Shaping a minibinder against a TrkA family potassium uptake protein

The starting design was a 73-residue minibinder that laid its third and fourth helices against a mostly helical patch on a TrkA family potassium uptake protein from Actinomycetes. Every structure and binding effect here is a model prediction, and experiments might show something different.

Target sequence: MRVSIAGAGQVGRSIARELIAGGHEVTLIERDAAAIQTDAVADAAWVRADACELASLEELGLETFDVAIAATGDDKANLVHSLLAKTEFGVPRTVARVNHPDNEWLFDHQWGVDAAVSMPRLMAALVEEAVEGQAGSTENAGW

Starting binder: MKTIDEYVEELLATDDEKEQMRIIEEFIRENGSDDPLGFVKYINEIFEKIGDKSPRLKRLFHRAMVKFLMSVD

The predicted pose of the binder on its target:
């Protein structure tokens, strides 16, 4: 698959490495020139652009991607990018990082987000599952 | 101050896209806040009340909201 990732910070780079290892074609979009370090993910295409600027996304050919991932540290940028990707470019799948869990309820299909990932909420859910998993997913109660 | 229902009635009462956009921009101006993402909640309520009646209104709201969110830095 061809995957675009808005935001080339540590989260975006980690996602890119995993997807490249899975055989996917990845483009990292980053607006901050100081954050562009192409040797950090040498197999990705790196594009300096504002992921919320329509003209830049047109020039990038965002409509040719199968998945658009919004992985910046800015929840507004992630919402706007996902909306543009879905509604202006028809990208089939959009995934958005949610940085502040209080914003998670905003990230839904009405705003062009197919999947939202809140890292703090995901961690909390995994902790709760670990506590309850001893009771629910295996016969752990005897241990 | 207009209620969500009053805005929905005004939006559905006209087929003129320019008038619809004017009403949407008024809604954003009057109800936009220092918390622009919190404001999305009110837009979602409008979408629920409009339902399937006008896909064009949803697109107009999205475009106006993009402009609003990008102007608040």
């Amino acid at each position: 698959m061809r995957v675009s990732i808005a935001g080339a910070g540590q989260v975006g780079r980690s996602i890119a490495r995993e997807l490249i290892a899975g055989g996917h074609e990845v483009t990292l979009i980053e607006r901050d020139a100081a954050a562009i370090q192409t040797d950090a993910v040498a197999d990705a295409a790196w594009v300096r652009a504002d992921a919320c600027e329509l003209a830049s996304l047109e020039e990038l050919g965002l409509e040719t991607f199968d998945v658009a991932i919004a992985a910046t540290g800015d929840d507004k940028a992630n919402l706007v990018h996902s909306l543009l990707a879905k509604t202006e470019f028809g990208v089939p799948r959009t995934v958005a990082r949610v940085n502040h869990p209080d914003n998670e309820w905003l990230f839904d299909h009405q705003w062009g987000v197919d999947a939202a990932v809140s890292m703090p909420r995901l961690m909390a859910a995994l902790v709760e599952e670990a506590v309850e998993g001893q009771a629910g997913s295996t016969e752990n109660a005897g241990w | 101050m207009k209620t969500i229902d009053e805005y929905v009635e005004e939006l559905l009462a006209t087929d003129d896209e320019k008038e619809q956009m004017r009403i949407i921009e008024e809604f954003i101006r009057e109800n936009g806040s220092d918390d622009p993402l919190g404001f999305v909640k009110y837009i979602n309520e409008i979408f629920e009340k409009i339902g399937d009646k006008s896909p064009r209104l949803k697109r107009l709201f999205h475009r106006a909201m993009v402009k609003f969110l990008m102007s608040v830095d």

The binder's Val40, Ile43, Asn44, Phe47, His62 and Met65 gathered around the target's Trp111, while its Val66, Leu69 and Met70 covered the target's Val80. Each round made several swaps in the binder and compared the result with the best design so far, the incumbent.

Round one changed lysine 41 to histidine, methionine 70 to glutamate and valine 72 to leucine. The old residues had met the target at Trp105, at Cys52 and Val80, and at Lys76, respectively. The swaps were predicted to diminish binding. No reliable pose emerged, but Glu70 may have been repelled by the target's nearby Asp50 and Glu53.

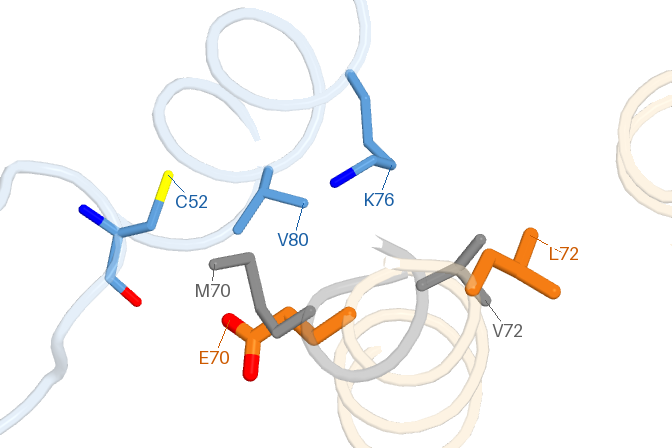
Methionine 70 to glutamate and valine 72 to leucine near the target's Cys52, Lys76 and Val80, with old side chains gray, new ones orange and target residues blue. Each close-up shows one of several predicted models, with close polar atoms joined by dashes; the discussion ignores those that don't recur across predictions.

Round two took lysine 41 to glutamate and asparagine 44 to aspartate. The lysine had rested on the target's Trp105, and the asparagine had hydrogen bonded to its Trp111. Predicted binding diminished, and the binder's placement became uncertain. Added negative charge may have suited this aromatic patch poorly.

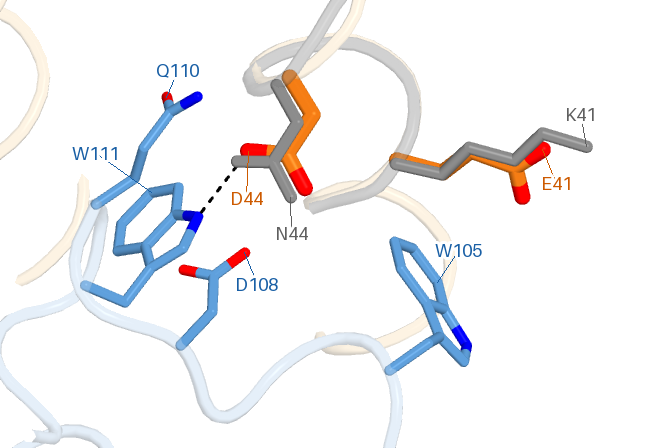
Asparagine 44 to aspartate and lysine 41 to glutamate, with the target's Trp105, Asp108, Gln110 and Trp111.

In round three came phenylalanine 47 to valine and valine 72 to isoleucine. The ring had lain against the target's Gln110 and Trp111, and the valine's backbone had bonded to its Lys76. This pair was predicted to diminish binding. There was no dependable pose, though valine plausibly fell short of the tryptophan.

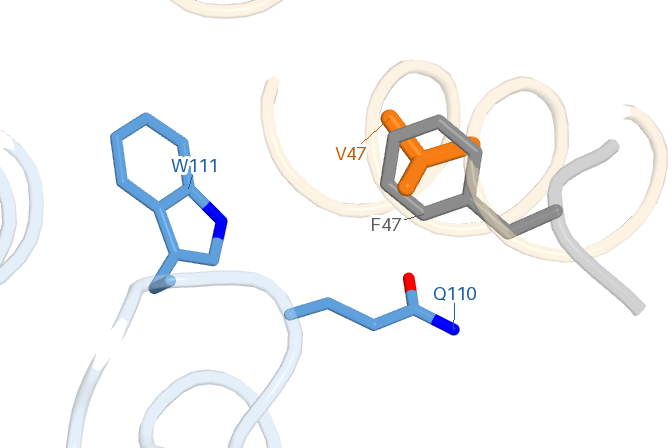
Phenylalanine 47 to valine beside the target's Gln110 and Trp111.

Round four combined leucine 37 to isoleucine, lysine 41 to glutamine, phenylalanine 47 to glutamate and methionine 65 to arginine. The first two positions had touched the target's Leu106 and Trp105, respectively, and the other two its Trp111. Binding was expected to diminish, and the pose was unresolved. Putting charges where hydrophobic side chains had covered the tryptophan was a likely cost.

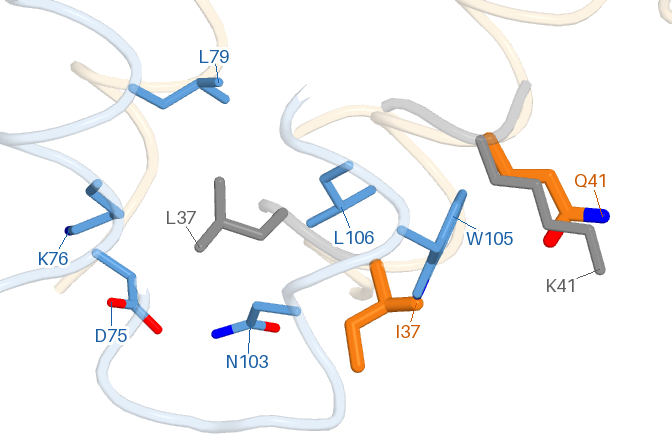
Leucine 37 to isoleucine and lysine 41 to glutamine, overlaid on the earlier design's pose near the target's Leu79, Trp105 and Leu106.

Round five brought leucine 37 to phenylalanine, valine 40 to alanine, methionine 70 to lysine and aspartate 73 to asparagine. On the target, the leucine had touched Leu106, the valine Leu106 and Trp111, the methionine Cys52 and Val80, and the aspartate only the edge of Lys76. The set was predicted to boost binding and became the incumbent.

The new Phe37 spread across the target's Asp75, Lys76, Leu79, Asn103 and Leu106. Lys70 formed a salt bridge with the target's Glu53 and a hydrogen bond to its Cys52 backbone. Ala40 kept only the target's Leu106, and Asn73 had no lasting contact. Broader packing and paired charges probably helped, although their shares could not be separated.

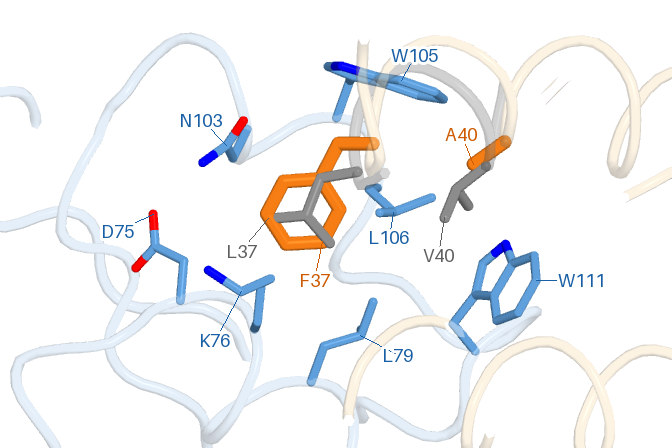
Leucine 37 to phenylalanine and valine 40 to alanine among the target's Asp75, Lys76, Leu79, Asn103, Leu106 and Trp111.

Round six tried phenylalanine 37 to methionine, phenylalanine 47 to arginine and leucine 69 to proline. Phe37 had covered the patch around the target's Leu79, Phe47 had touched its Trp111, and Leu69 its Lys76 and Val80. Predicted binding diminished sharply, with no trustworthy pose. Both rings were gone, and proline, which cannot donate a backbone hydrogen bond, may have distorted the fourth helix.

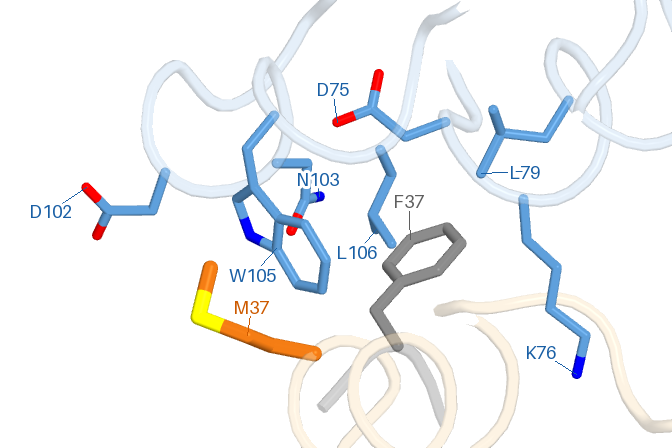
Phenylalanine 37 to methionine near the target's Lys76, Leu79, Asn103 and Leu106.

Round seven made two swaps, phenylalanine 39 to valine and arginine 59 to leucine. Neither old residue had been in sustained contact with the target. Together they were predicted to boost binding greatly, and both were carried forward. Val39 still made no steady contact, and Leu59 merely grazed the target's Thr87 and Glu88. Elsewhere, Ala40 reached the target's Trp111, and Lys70 gained its Val80 as Val66 lost it. Such small shifts did not explain so large a gain.

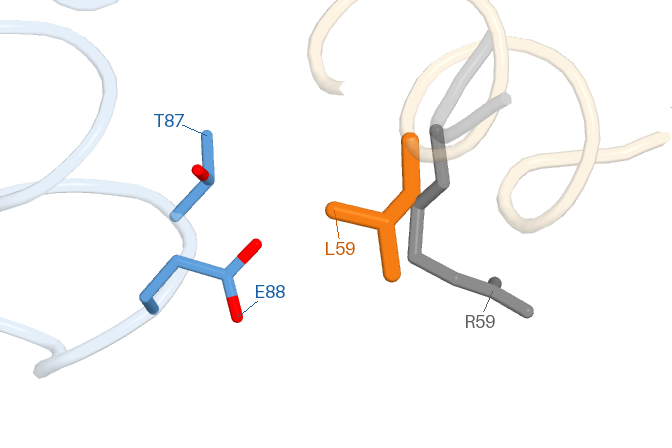
Arginine 59 to leucine beside the target's Thr87 and Glu88.

Round eight changed isoleucine 43 to lysine, phenylalanine 47 to tryptophan, arginine 63 to methionine and asparagine 73 to proline. On the target, the isoleucine had pressed against Trp111, the phenylalanine had skimmed Gln110 and Trp111, the arginine had paired with Glu88, and the asparagine's backbone now bonded to Lys76. The prediction was for greatly diminished binding, without a clear pose. Methionine could not keep the salt bridge, and lysine probably placed a charge in hydrophobic packing.

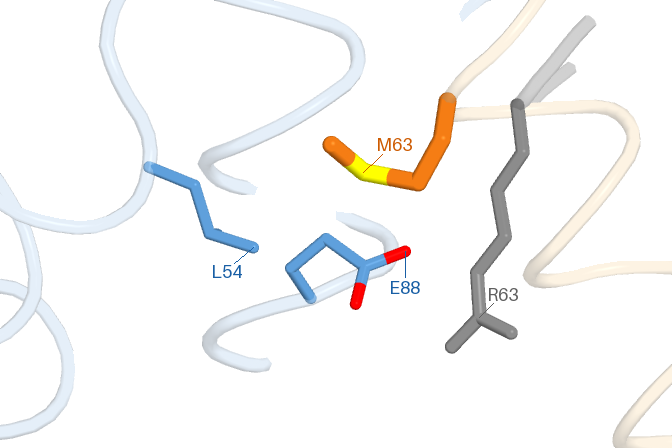
Arginine 63 to methionine, with the target's Leu54 and Glu88.

Round nine joined serine 33 to lysine, asparagine 44 to aspartate, alanine 64 to glycine and methionine 65 to phenylalanine. Only the asparagine and methionine had steadily engaged the target, both at Trp111. Binding was predicted to diminish substantially. Asp44 kept the hydrogen bond and Phe65 added the target's Leu79, but Phe37, Lys70 and Val72 each lost a contact. The bulkier ring may have displaced the binder, or glycine may have loosened its helix.

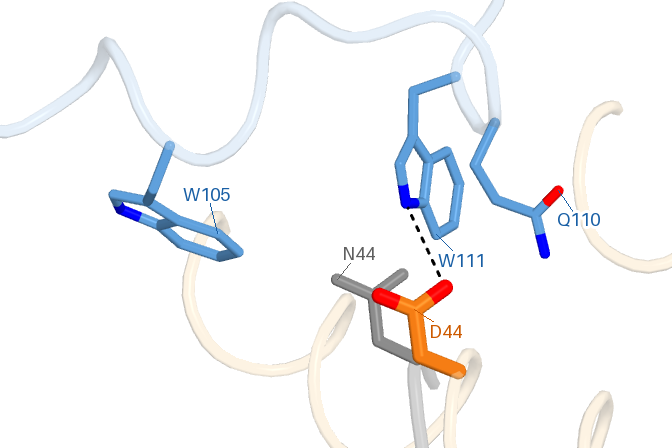
Asparagine 44 to aspartate near the target's Trp105, Gln110 and Trp111.

Round ten took phenylalanine 37 to tyrosine, lysine 41 to alanine and valine 72 to aspartate. These had rested on the target's Leu79 patch, Trp105 and Lys76, respectively. The trio was predicted to diminish binding markedly. Tyr37 bonded to the target's Lys76 backbone but left its Leu79, Ala41 still touched its Trp105, and Asp72 disengaged. Lys58 also lost its bond to the target's Gln110. One new hydrogen bond apparently did not repay these losses.

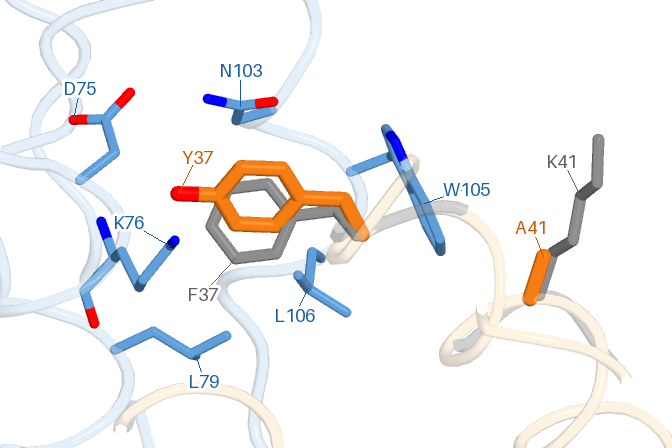
Phenylalanine 37 to tyrosine and lysine 41 to alanine, with the target's Lys76, Leu79, Trp105 and Leu106.

In round eleven the swaps were lysine 58 to histidine, leucine 59 to tyrosine, histidine 62 to methionine and lysine 70 to histidine. Lys58 and His62 had hydrogen bonded to the target's Gln110, Leu59 had brushed its Thr87 and Glu88, and Lys70 had paired with its Glu53. Computed binding diminished steeply. Tyr59 settled on the target's Thr87 and Met62 preserved packing on its Leu83 and Trp111, but both Gln110 bonds and the salt bridge vanished. Packing alone seemed a poor substitute for those polar links.

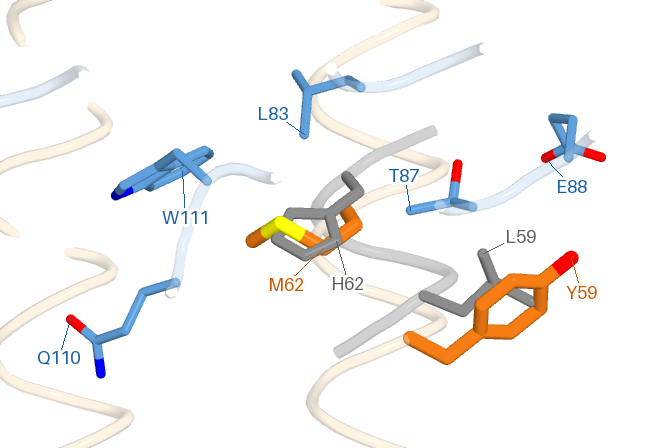
Histidine 62 to methionine and leucine 59 to tyrosine, with the target's Leu83, Thr87, Gln110 and Trp111.

Round twelve paired phenylalanine 47 to valine with lysine 58 to asparagine. The ring had lightly touched the target's Gln110 and Trp111, and the lysine had bonded to that glutamine. The pair was predicted to diminish binding. Asn58 retained the bond, but Val47 no longer reached the target's Trp111, and Ala40 lost its contact with the target's Leu106. Thinner hydrophobic cover was a plausible cause.

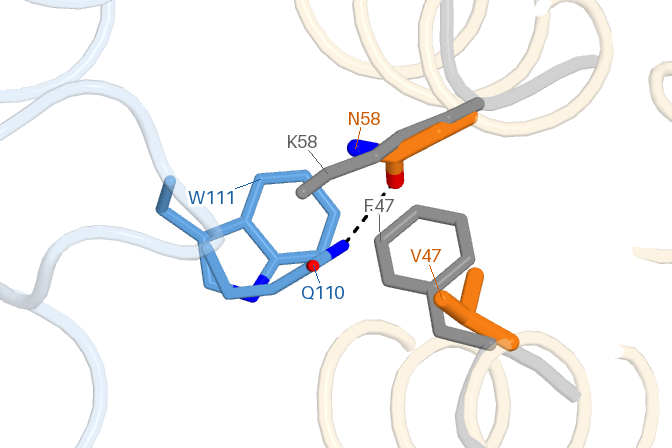
Lysine 58 to asparagine and phenylalanine 47 to valine at the target's Gln110 and Trp111.

Round thirteen changed lysine 41 to alanine and valine 66 to alanine. The lysine had lain on the target's Trp105, the valine on its Leu83 and Leu84. Here the model predicted diminished binding. Ala41 kept its contact, whereas Ala66 only skimmed the leucines and the target's Val80, probably leaving that hydrophobic surface underfilled.

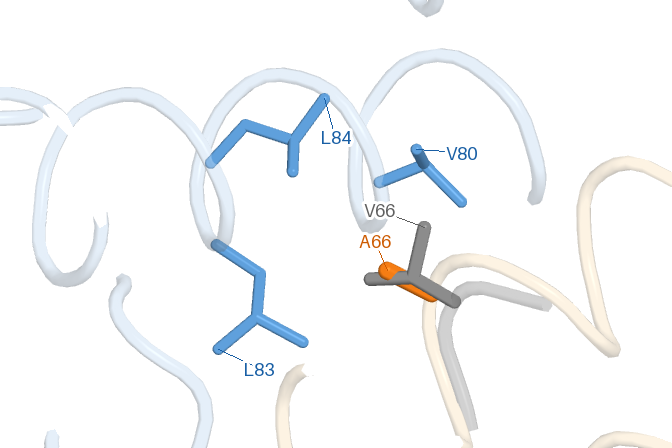
Valine 66 to alanine facing the target's Val80, Leu83 and Leu84.

Round fourteen introduced valine 8 to isoleucine, aspartate 52 to lysine and lysine 70 to arginine. Of these binder residues, only Lys70 had held the target, through Cys52, Glu53 and Val80. The swaps were predicted to boost binding, giving a new incumbent. Arg70 formed a salt bridge with the target's Asp50, kept the bond to its Cys52 backbone, and lay against its Cys52 and Glu53. Arginine's broad, flat charged group likely suited this acidic loop, though the other two swaps, still without steady contacts, could have contributed indirectly.

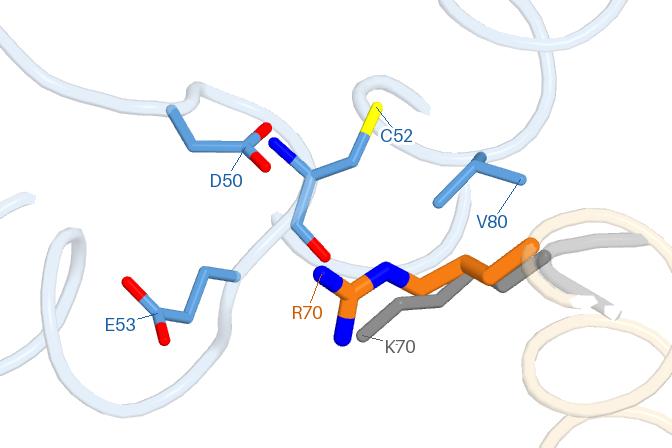
Lysine 70 to arginine among the target's Asp50, Cys52, Glu53 and Val80.

Round fifteen tested phenylalanine 37 to tryptophan and arginine 63 to lysine, residues that had covered the target's Leu79 patch and paired with its Glu88, respectively. A large drop in binding was predicted. Trp37 touched the same residues as before, but Lys63 lost the salt bridge. Pro36 also left the target's Lys76, and Phe47 its Trp111. The shorter lysine may have lacked reach, and the larger ring may have nudged its neighbours away.

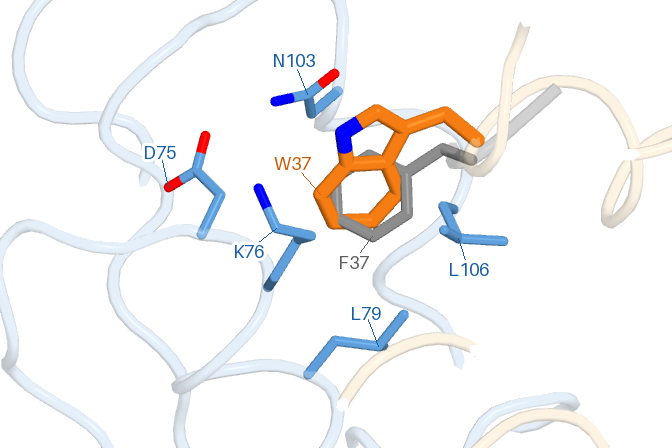
Phenylalanine 37 to tryptophan against the target's Asp75, Lys76, Leu79, Asn103 and Leu106.

Round sixteen made lysine 41 to arginine, leucine 59 to valine and arginine 70 to glycine. The old residues had met the target at Trp105, lightly at Thr87 and Glu88, and along the Asp50 loop, respectively. These swaps were predicted to diminish binding considerably. Arg41 stayed on the tryptophan, while Val59 and Gly70 had no steady partners. Losing the arginine's whole network on the loop was the likeliest reason.

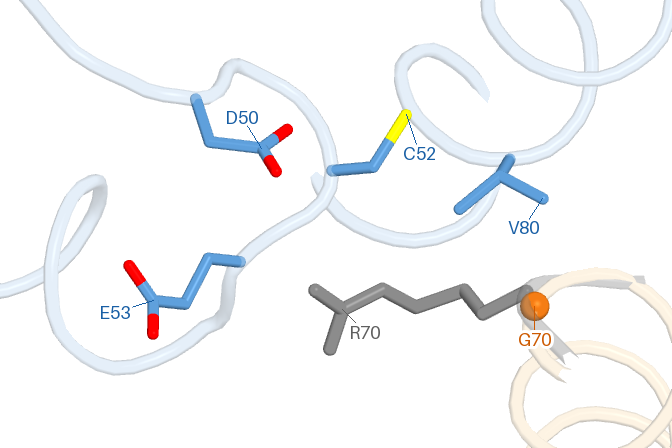
Arginine 70 to glycine near the target's Asp50, Cys52, Glu53 and Val80.

Round seventeen combined alanine 40 to arginine, asparagine 44 to leucine and valine 72 to threonine. On the target, the alanine had nestled against Leu106 and Trp111, the asparagine had bonded to Trp111, and the valine had touched Lys76. Binding was predicted to diminish severely, and no credible pose remained. Arginine was probably too large for that space, and leucine's side chain could not supply the hydrogen bond.

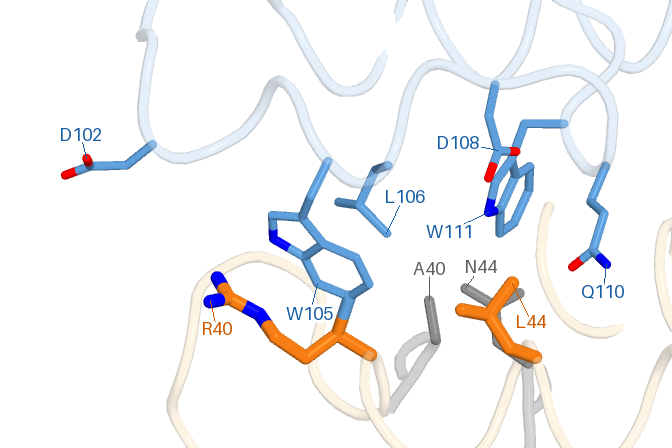
Alanine 40 to arginine and asparagine 44 to leucine, with the target's Trp105, Leu106, Asp108 and Trp111.

The best design overall came from round fourteen. It carried Ile8, Phe37, Val39, Ala40, Lys52, Leu59, Arg70 and Asn73, had a confidently modelled interface, and was predicted to bind far better than the start.

Final binder: MKTIDEYIEELLATDDEKEQMRIIEEFIRENGSDDPFGVAKYINEIFEKIGKKSPRLKLLFHRAMVKFLRSVN

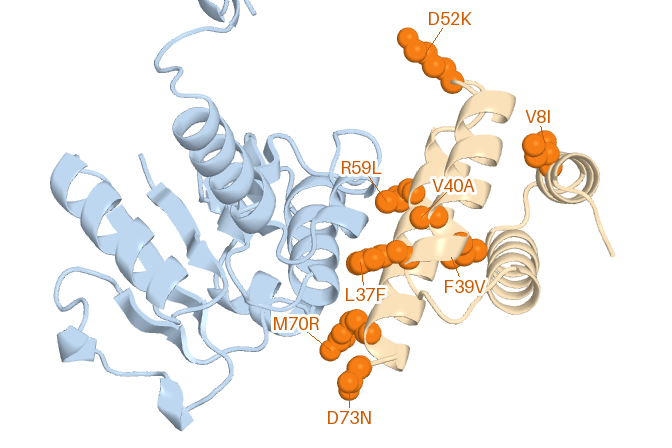
The whole final complex, with the target pale blue, the binder pale orange and side chains that differ from the start as orange spheres.

Because swaps always came in groups, the lessons for single positions remained inferences. The predictions favored enclosing the target's Trp111 with the binder's hydrophobic Ile43, Phe47 and Met65, a small residue at 40, and a hydrogen bond from Asn44. They favored phenylalanine at binder position 37 for the patch around the target's Leu79 and Leu106, with Lys41 lying on its Trp105. The binder's Val66, Leu69 and Val72 supplied nonpolar cover for the target helix running from Lys76 to Leu84.

Around that core, the predictions favored a long, positive side chain at binder position 70, preferably arginine, for the target's Asp50 and Glu53. They also favored Arg63 opposite the target's Glu88, and hydrogen bonds from Lys58 and His62 to its Gln110. Val39 and Leu59 were worth keeping together, though their predicted benefit went unexplained. The changes to avoid were new charges around the target's Trp111, an acid or glycine at binder position 70, smaller side chains at 47 and 66, larger rings at 37, and proline or glycine within the fourth helix.